Interviewer: One arginine on a strand of the target meets both a tyrosine and an aspartate of our nanobody. The target is a TonB family C-terminal domain from Moraxellaceae.

Target sequence: MAAGYLENFRRHVERIANQYYPSEARRNNIMGDVRLMVVISPDGYVKAIRLLESSGSAILDEAAKQSVRQSAPYGHFDEEMGELSELRIIRTWRYSDKIEVTN

Starting nanobody: EVQLVESGGGLVQAGDSLRLSCTASGRISSDYLVAWFRQAPGKEREFVSVIMWNGRPLDYADSVRGRFSISADSAKNTVYLQMNSLKPEDTAVYYCAVSSDAVYSVRNAAKLYEHWGQGTQVTVSS

Predicted structure:
């Protein structure tokens, strides 16, 4: 139903996150998984970001949140999504030698 | 394919409690979401609550917040909805549903869910 929108969200955020991998984390080999809930309005702007699971590193937790902010706006909801007042999207940012954004 | 079976519905009086169960068959990833919806006669399905399969409750509808609680027992592949202080307006068919895309909404959101149970009737008499 919203699969195309969600894949575009994932791909865009993943690309932005990899452009701005925190240098301190890279230098110190800091890795981990950040799980966020991102609330998006129908016009594609971010209403809220909720940290669901911390990586244990404030650097990574904040970097994941910033990748969401820096990727906004995400575009208007597709016509097939027209009844939704918002989307609440849960994704994991996996920080390793690269950043992968997954379910 | 995931199949969902709700149970625990019934006829109760206002002020009573009920616990609904939603048992899944098949493999459920910890990143899936399970939600409860309800539908009263003549109304659209409305969101009630949602939980991550790892047991983390995420949200409740304002109309049930403080009265209902959602929980999970992953060993039993089951999600529960504990409904306390029931009111006649809670009368509805209650459905559980799964979102494998790990996405939800609190309004107009039924289309985000791929798998649904057949429902269990809850009737609250005054």
């Amino acid at each position: 139903m919203a699969a195309g929108y969600l894949e575009n969200f994932r791909r865009h955020v993943e690309r932005i996150a990899n452009q701005y991998y925190p240098s301190e984390a890279r230098r110190n080999n800091i890795m981990g998984d950040v799980r966020l809930m991102v609330v998006i309005s129908p016009d594609g702007y971010v209403k809220a970001i909720r940290l669901l699971e911390s990586s244990g590193s404030a650097i990574l937790d904040e970097a994941a949140k910033q990748s969401v902010r820096q990727s906004a706006p995400y575009g208007h909801f597709d016509e097939e999504m027209g009844e939704l007042s918002e989307l609440r999207i849960i994704r994991t940012w996996r920080y390793s030698d690269k950043i992968e954004v997954t379910n | 394919e995931v199949q969902l079976v709700e149970s625990g519905g019934g006829l109760v009086q206002a002020g009573d409690s009920l616990r609904l169960s939603c048992t899944a068959s098949g493999r459920i990833s910890s990143d899936y979401l399970v939600a409860w919806f309800r539908q009263a006669p003549g109304k659209e399905r409305e969101f009630v609550s949602v939980i991550m399969w790892n047991g983390r409750p995420l949200d409740y509808a304002d109309s049930v917040r403080g009265r209902f609680s959602i929980s999970a027992d992953s060993a039993k592949n089951t999600v529960y909805l504990q409904m306390n202080s029931l009111k006649p307006e809670d009368t509805a068919v209650y459905y559980c549903a799964v979102s494998s895309d790990a996405v939800y909404s609190v309004r107009n959101a039924a289309k985000l869910y791929e798998h649904w149970g057949q429902g269990t009737q809850v009737t609250v008499s005054s």

Numbering runs sequentially along each chain. How do the two fit together?

Designer: Every structure and outcome here is a computed prediction, with nothing measured. That arginine is the target's R88. The binder's CDR3 pairs backbone to backbone with R88 and nearby I90, while CDR2 covers the target's M37 and L52. Each candidate is compared with the baseline, the best design so far.

Interviewer: What does A102G do?

Designer: It comes out ahead in the prediction and becomes the baseline. This CDR3 residue keeps its backbone hydrogen bond with the target's I90, and the binder's M52 now touches I90 too, though CDR3 loses some packing. Dropping the methyl may let the backbone settle more comfortably.

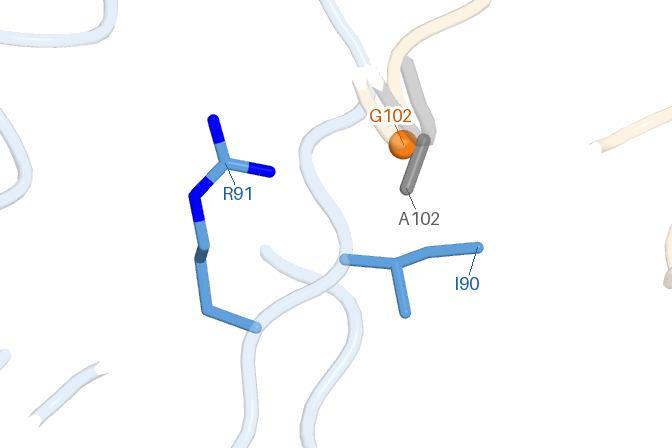
A102G beside the target's I90 and R91, with the old side chain gray, the new one orange and target residues blue. In every panel, a dashed line is a polar contact in that particular model; only those that persist from model to model count as bonds in the text.

Interviewer: And V103F with Y104T?

Designer: Predicted binding is sharply reduced, and the pose is uncertain. In the baseline's CDR3, V103 rests on the target's L6 and L87, and Y104 on its M37 and R88. Enlarging one while shrinking the other may spoil that fit.

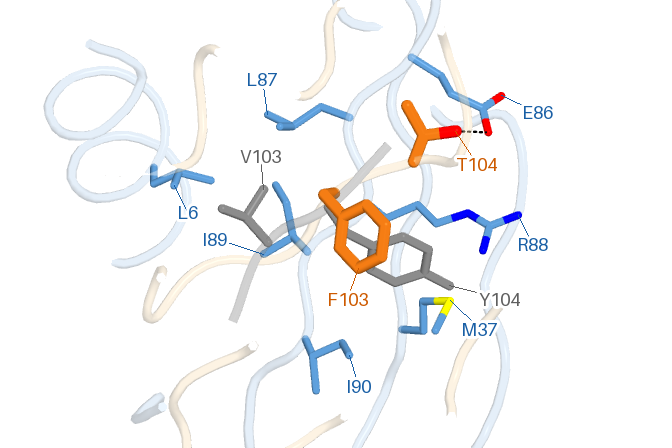
V103F and Y104T near the target's L6, M37, L87 and R88.

Interviewer: How about D59N and G102R?

Designer: That is a poorer predicted binder. Neutral asparagine in CDR2 gives up the salt bridge to the target's R88. The new arginine packs against the target's I90 but puts positive charge near its R35. Either could be costly.

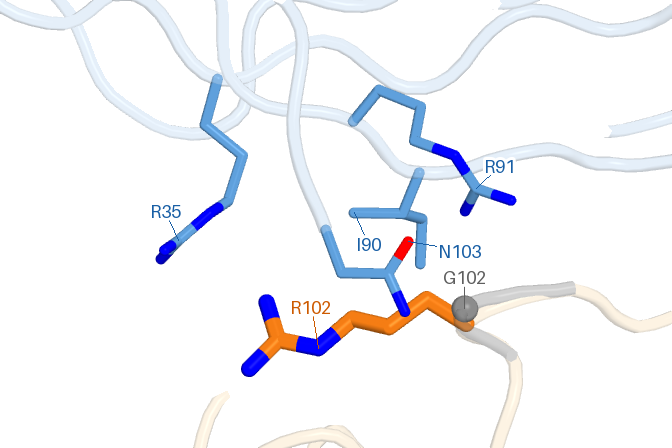
G102R among the target's R35, I90, R91 and N103.

Interviewer: What happens with L58F?

Designer: It falls far behind in the prediction. This CDR2 leucine lies on the target's L52 and I90 and makes a backbone hydrogen bond to its R50. Phenylalanine holds no lasting contact, and the binder's P57 takes over the packing. The ring seems to fit badly and shift the loop.

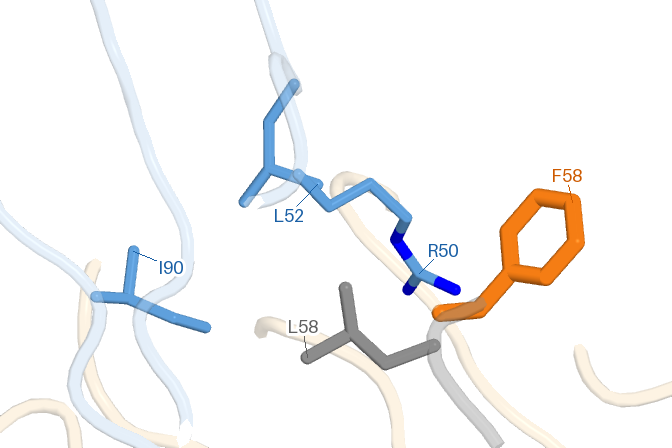
L58F with the target's R50, L52 and I90.

Interviewer: And R56V?

Designer: Predicted binding is essentially unchanged, so the baseline stays. Valine loses this CDR2 arginine's packing and hydrogen bond with the target's L52, which suggests those contacts contribute little.

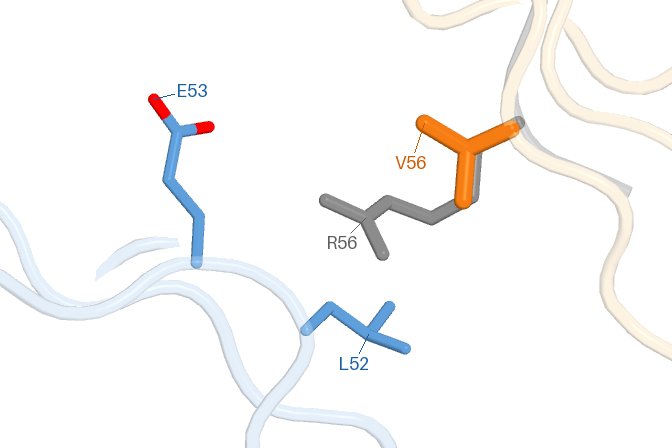
R56V beside the target's L52 and E53.

Interviewer: What about Y104E with L112F?

Designer: A much poorer predicted binder results, with no reliable placement. Glutamate might seem to suit the target's R88, but it removes the ring lying on that residue and M37. Phenylalanine also alters CDR3's contact with the target's M1, L84 and L87, so the cause is unresolved.

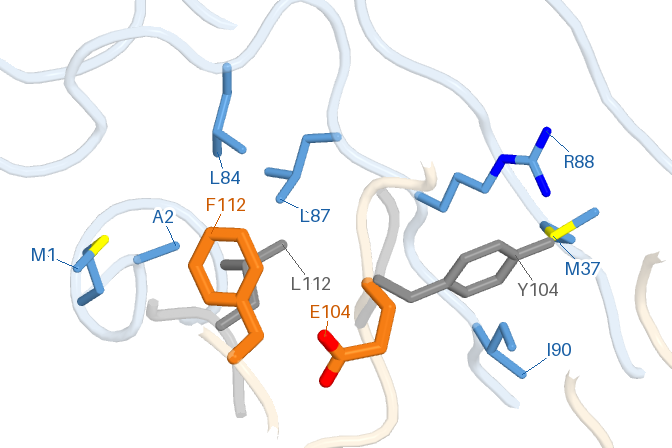
Y104E and L112F near the target's M1, M37, L84, L87 and R88.

Interviewer: How does R56L fare?

Designer: It is about level in the prediction and is not kept. Leucine preserves packing on the target's L52 without the hydrogen bond. As with valine, the position appears tolerant.

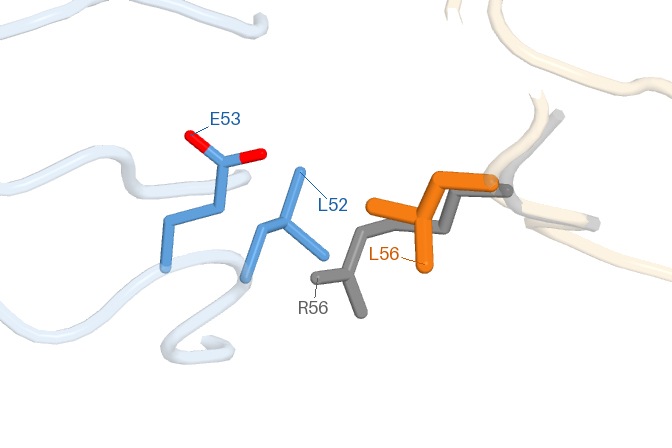
R56L beside the target's L52 and E53.

Interviewer: And L33W together with D101E?

Designer: Predicted binding drops steeply, and the pose cannot be trusted. In the baseline, CDR1's L33 touches the target's I90, and CDR3's D101 makes a backbone hydrogen bond to its R91. Both replacements are larger, so crowding is possible.

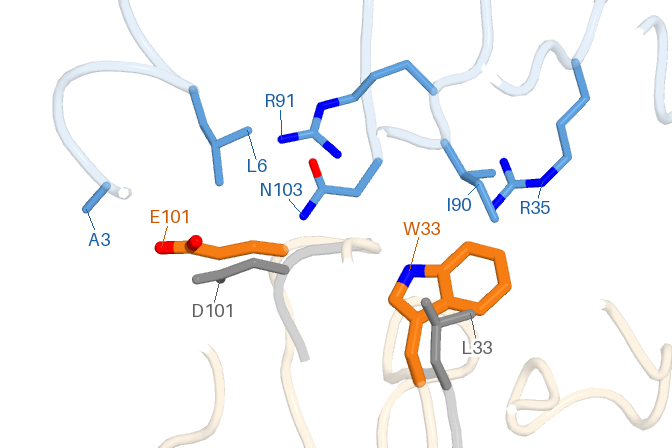
D101E and L33W around the target's R35, I90 and R91.

Interviewer: What do D101L and S105H give?

Designer: They come out far behind in the prediction. The bonds to the target's R91 and E86 survive, and histidine adds one to its S85. Further along CDR3, however, N108 loses the target's E83, and L112 its M1 and L84. Those losses may outweigh the gains.

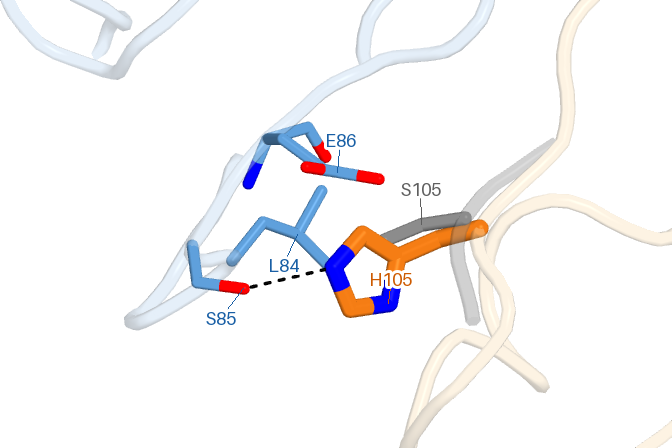
S105H beside the target's L84, S85 and E86.

Interviewer: And D59E with Y104N?

Designer: This is a far poorer predicted binder, without a dependable pose. Both residues normally meet the target's R88. Glutamate keeps the charge at a longer reach, while asparagine gives up the broad aromatic face, perhaps the greater disturbance.

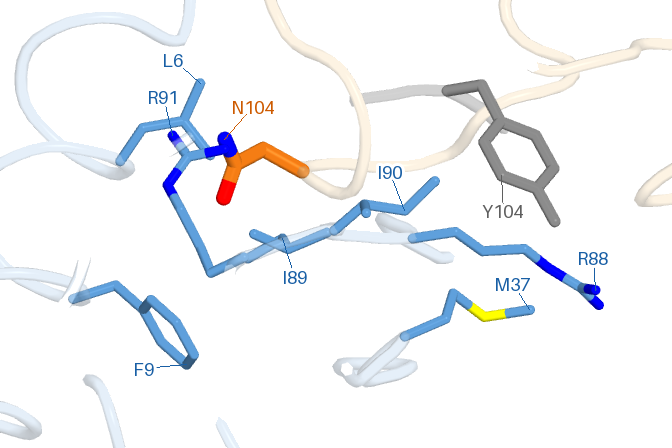
Y104N laid onto the earlier design's pose, near the target's M37, R88 and I90.

Interviewer: What about V103F with R107K?

Designer: Predicted binding is reduced. Phenylalanine keeps the target's L6 and L87 and reaches its A2, but the binder's M52 and L58 leave the target's I90, and L112 leaves its L87. Binder position 107 only grazes the target either way, so the ring is the likelier cause.

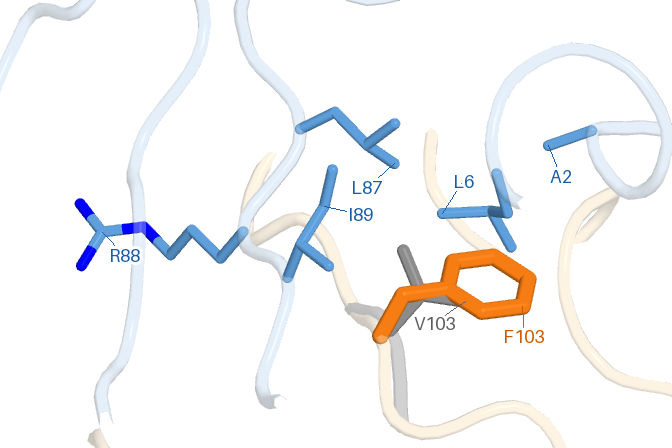
V103F against the target's A2, L6 and L87.

Interviewer: And Y104S alone?

Designer: It lands far behind in the prediction. Serine keeps the backbone bond with the target's R88 but loses the packing on R88 and M37. This isolates the side chain: a ring can lie along methionine and arginine, and backbone pairing apparently cannot replace that.

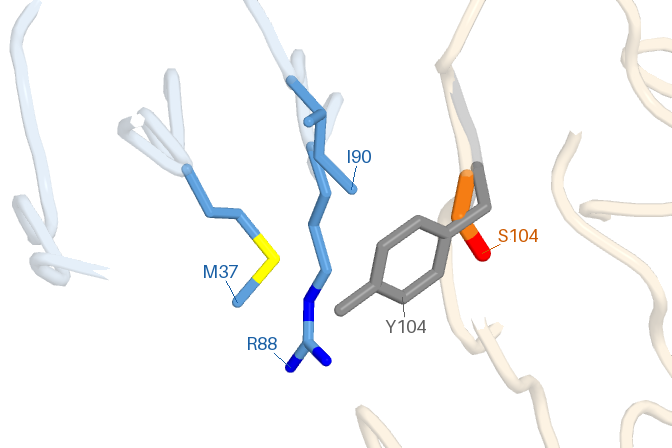
Y104S with the target's M37, R88 and I90.

Interviewer: How about Y104D and N108F?

Designer: Predicted binding is greatly reduced, with the placement in doubt. The tyrosine ring goes again, and phenylalanine replaces a polar CDR3 residue that bonds to the backbone of the target's E83. Judging by serine, losing the ring could suffice.

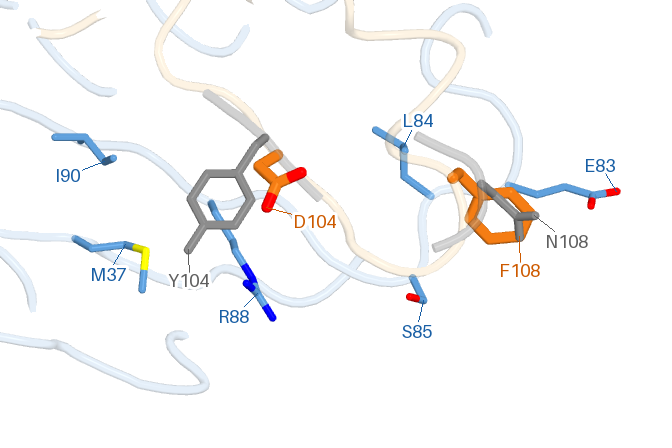
Y104D and N108F near the target's M37, E83 and R88.

Interviewer: What do S99N and Y113F do?

Designer: They make a better predicted binder, and both enter the baseline. Neither CDR3 position has a stable target contact before or after. The binder's R56 gains a salt bridge with the target's E53, but the contacts don't explain how. Loop shape may be involved.

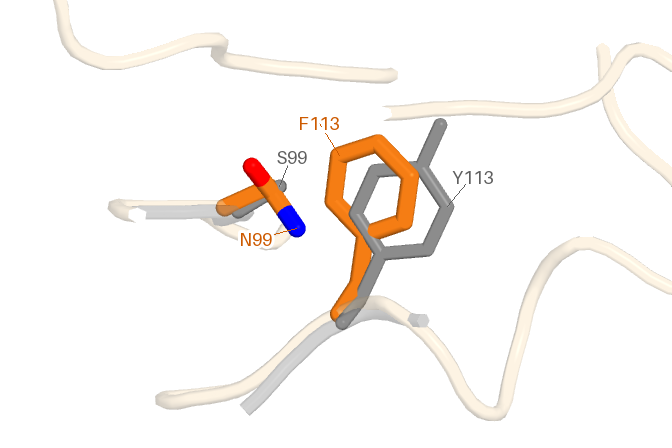
S99N and Y113F, with no target residue close enough to draw.

Interviewer: And V106T with K111R?

Designer: The prediction barely moves, so neither is kept. In CDR3, arginine retains the target's M1 and adds a salt bridge to its E83. Threonine loses valine's packing on the target's R88, and the binder's R56 loses its bridge. These may cancel.

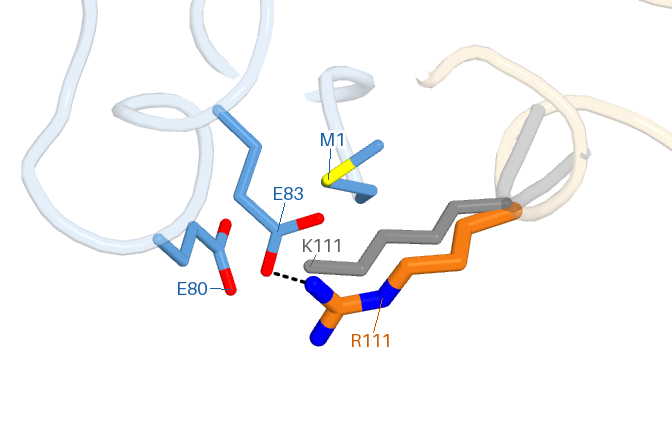
K111R near the target's M1, E80 and E83.

Interviewer: What about G102Y and Y104W?

Designer: The pair comes out behind in the prediction. Both rings keep their backbone bonds and add packing on the target's I90, while the binder's L33 loses it. Tryptophan still covers the target's M37 and R88, so crowding around I90 is a plausible cost.

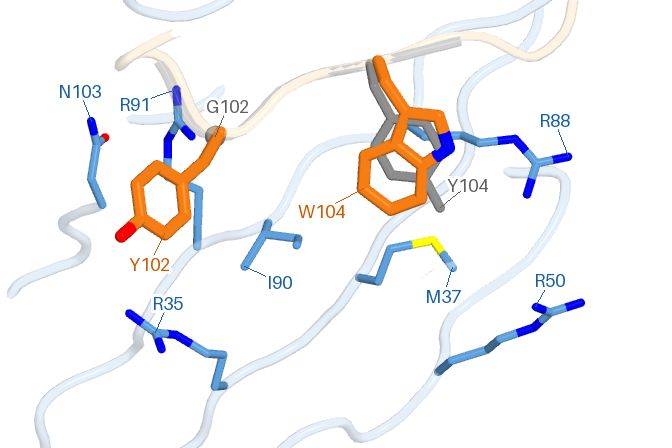
Y104W and G102Y around the target's M37, R88 and I90.

Interviewer: And L33E?

Designer: It is a much poorer predicted binder. Leucine gives the target's I90 a hydrophobic partner, whereas glutamate hardly reaches it. A charge probably sits badly by this nonpolar patch, despite new backbone bonds from CDR3.

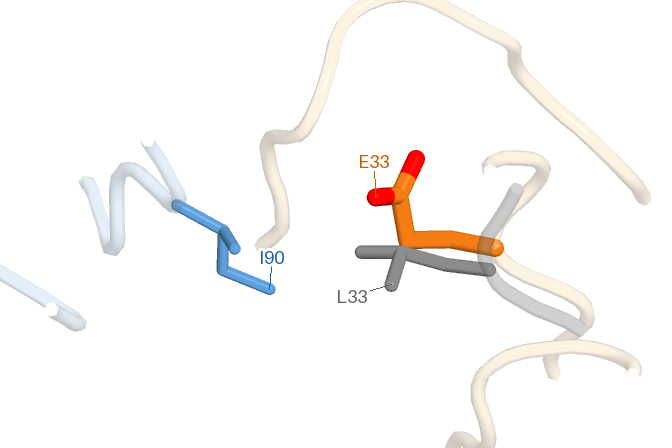
L33E beside the target's I90.

Interviewer: How do M52F and G102Y fare?

Designer: Predicted binding is reduced. Phenylalanine in CDR2 keeps the target's R35 and adds its L52 and I90, while tyrosine packs on its I90 and N103. Extra contact doesn't explain a decline, though every candidate that enlarges the binder's G102 trails, always with a second edit.

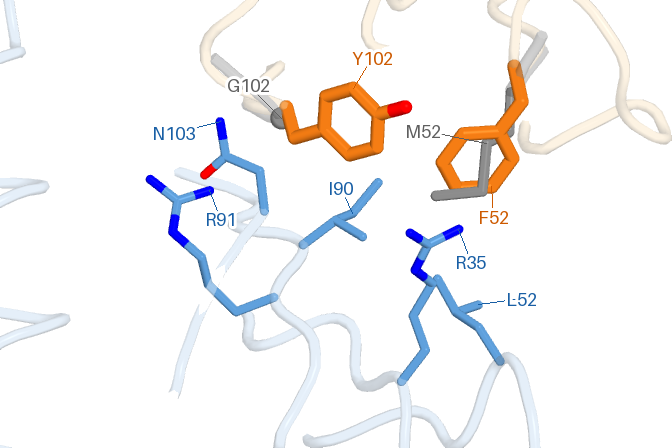
G102Y and M52F among the target's R35, L52, I90 and N103.

Interviewer: And V106W?

Designer: It falls behind in the prediction. Both side chains rest on the target's R88, so the added bulk finds no new partner. The contacts show no clear reason for the drop.

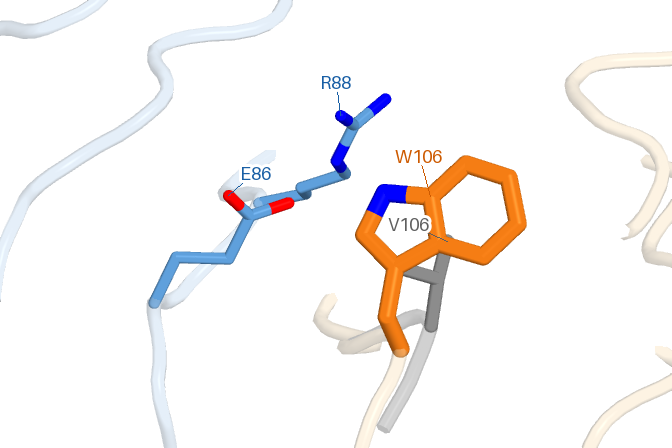
V106W beside the target's E86 and R88.

Interviewer: Which design is best overall?

Designer: The one carrying A102G, S99N and Y113F. It is a far better predicted binder than the start, with a confidently modelled interface.

Final nanobody: EVQLVESGGGLVQAGDSLRLSCTASGRISSDYLVAWFRQAPGKEREFVSVIMWNGRPLDYADSVRGRFSISADSAKNTVYLQMNSLKPEDTAVYYCAVNSDGVYSVRNAAKLFEHWGQGTQVTVSS

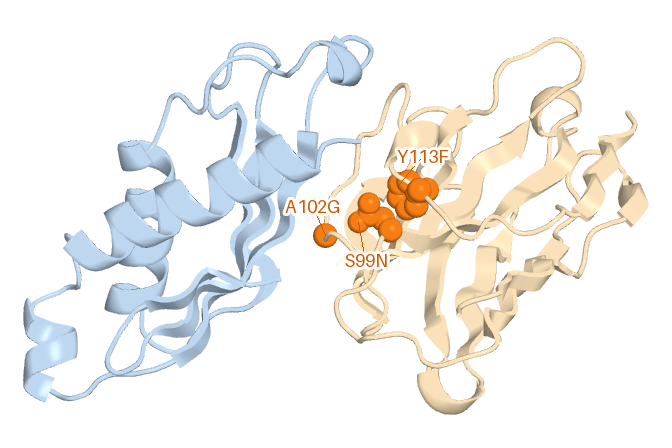
The final complex, target pale blue and binder pale orange, with side chains that differ from the start as orange spheres.

Interviewer: So what does this target want?

Designer: The predictions favor a CDR3 backbone paired with the target's R88 and I90, with glycine at binder position 102 and tyrosine at 104 covering the target's M37 and R88. They favor leucines at binder positions 33 and 58 against the target's I90. The best design also keeps valines at 103 and 106, L112 on the target's L84 and L87, and D59 bridging to its R88, though of these only V106 is changed alone. Binder position 56 looks flexible in what it accepts.

They disfavor small or acidic residues at binder position 104, a negative charge at 33, and large rings at 58 and 106, and probably at 102 and 103. A close fit along the target's strand appears to matter more than added bulk.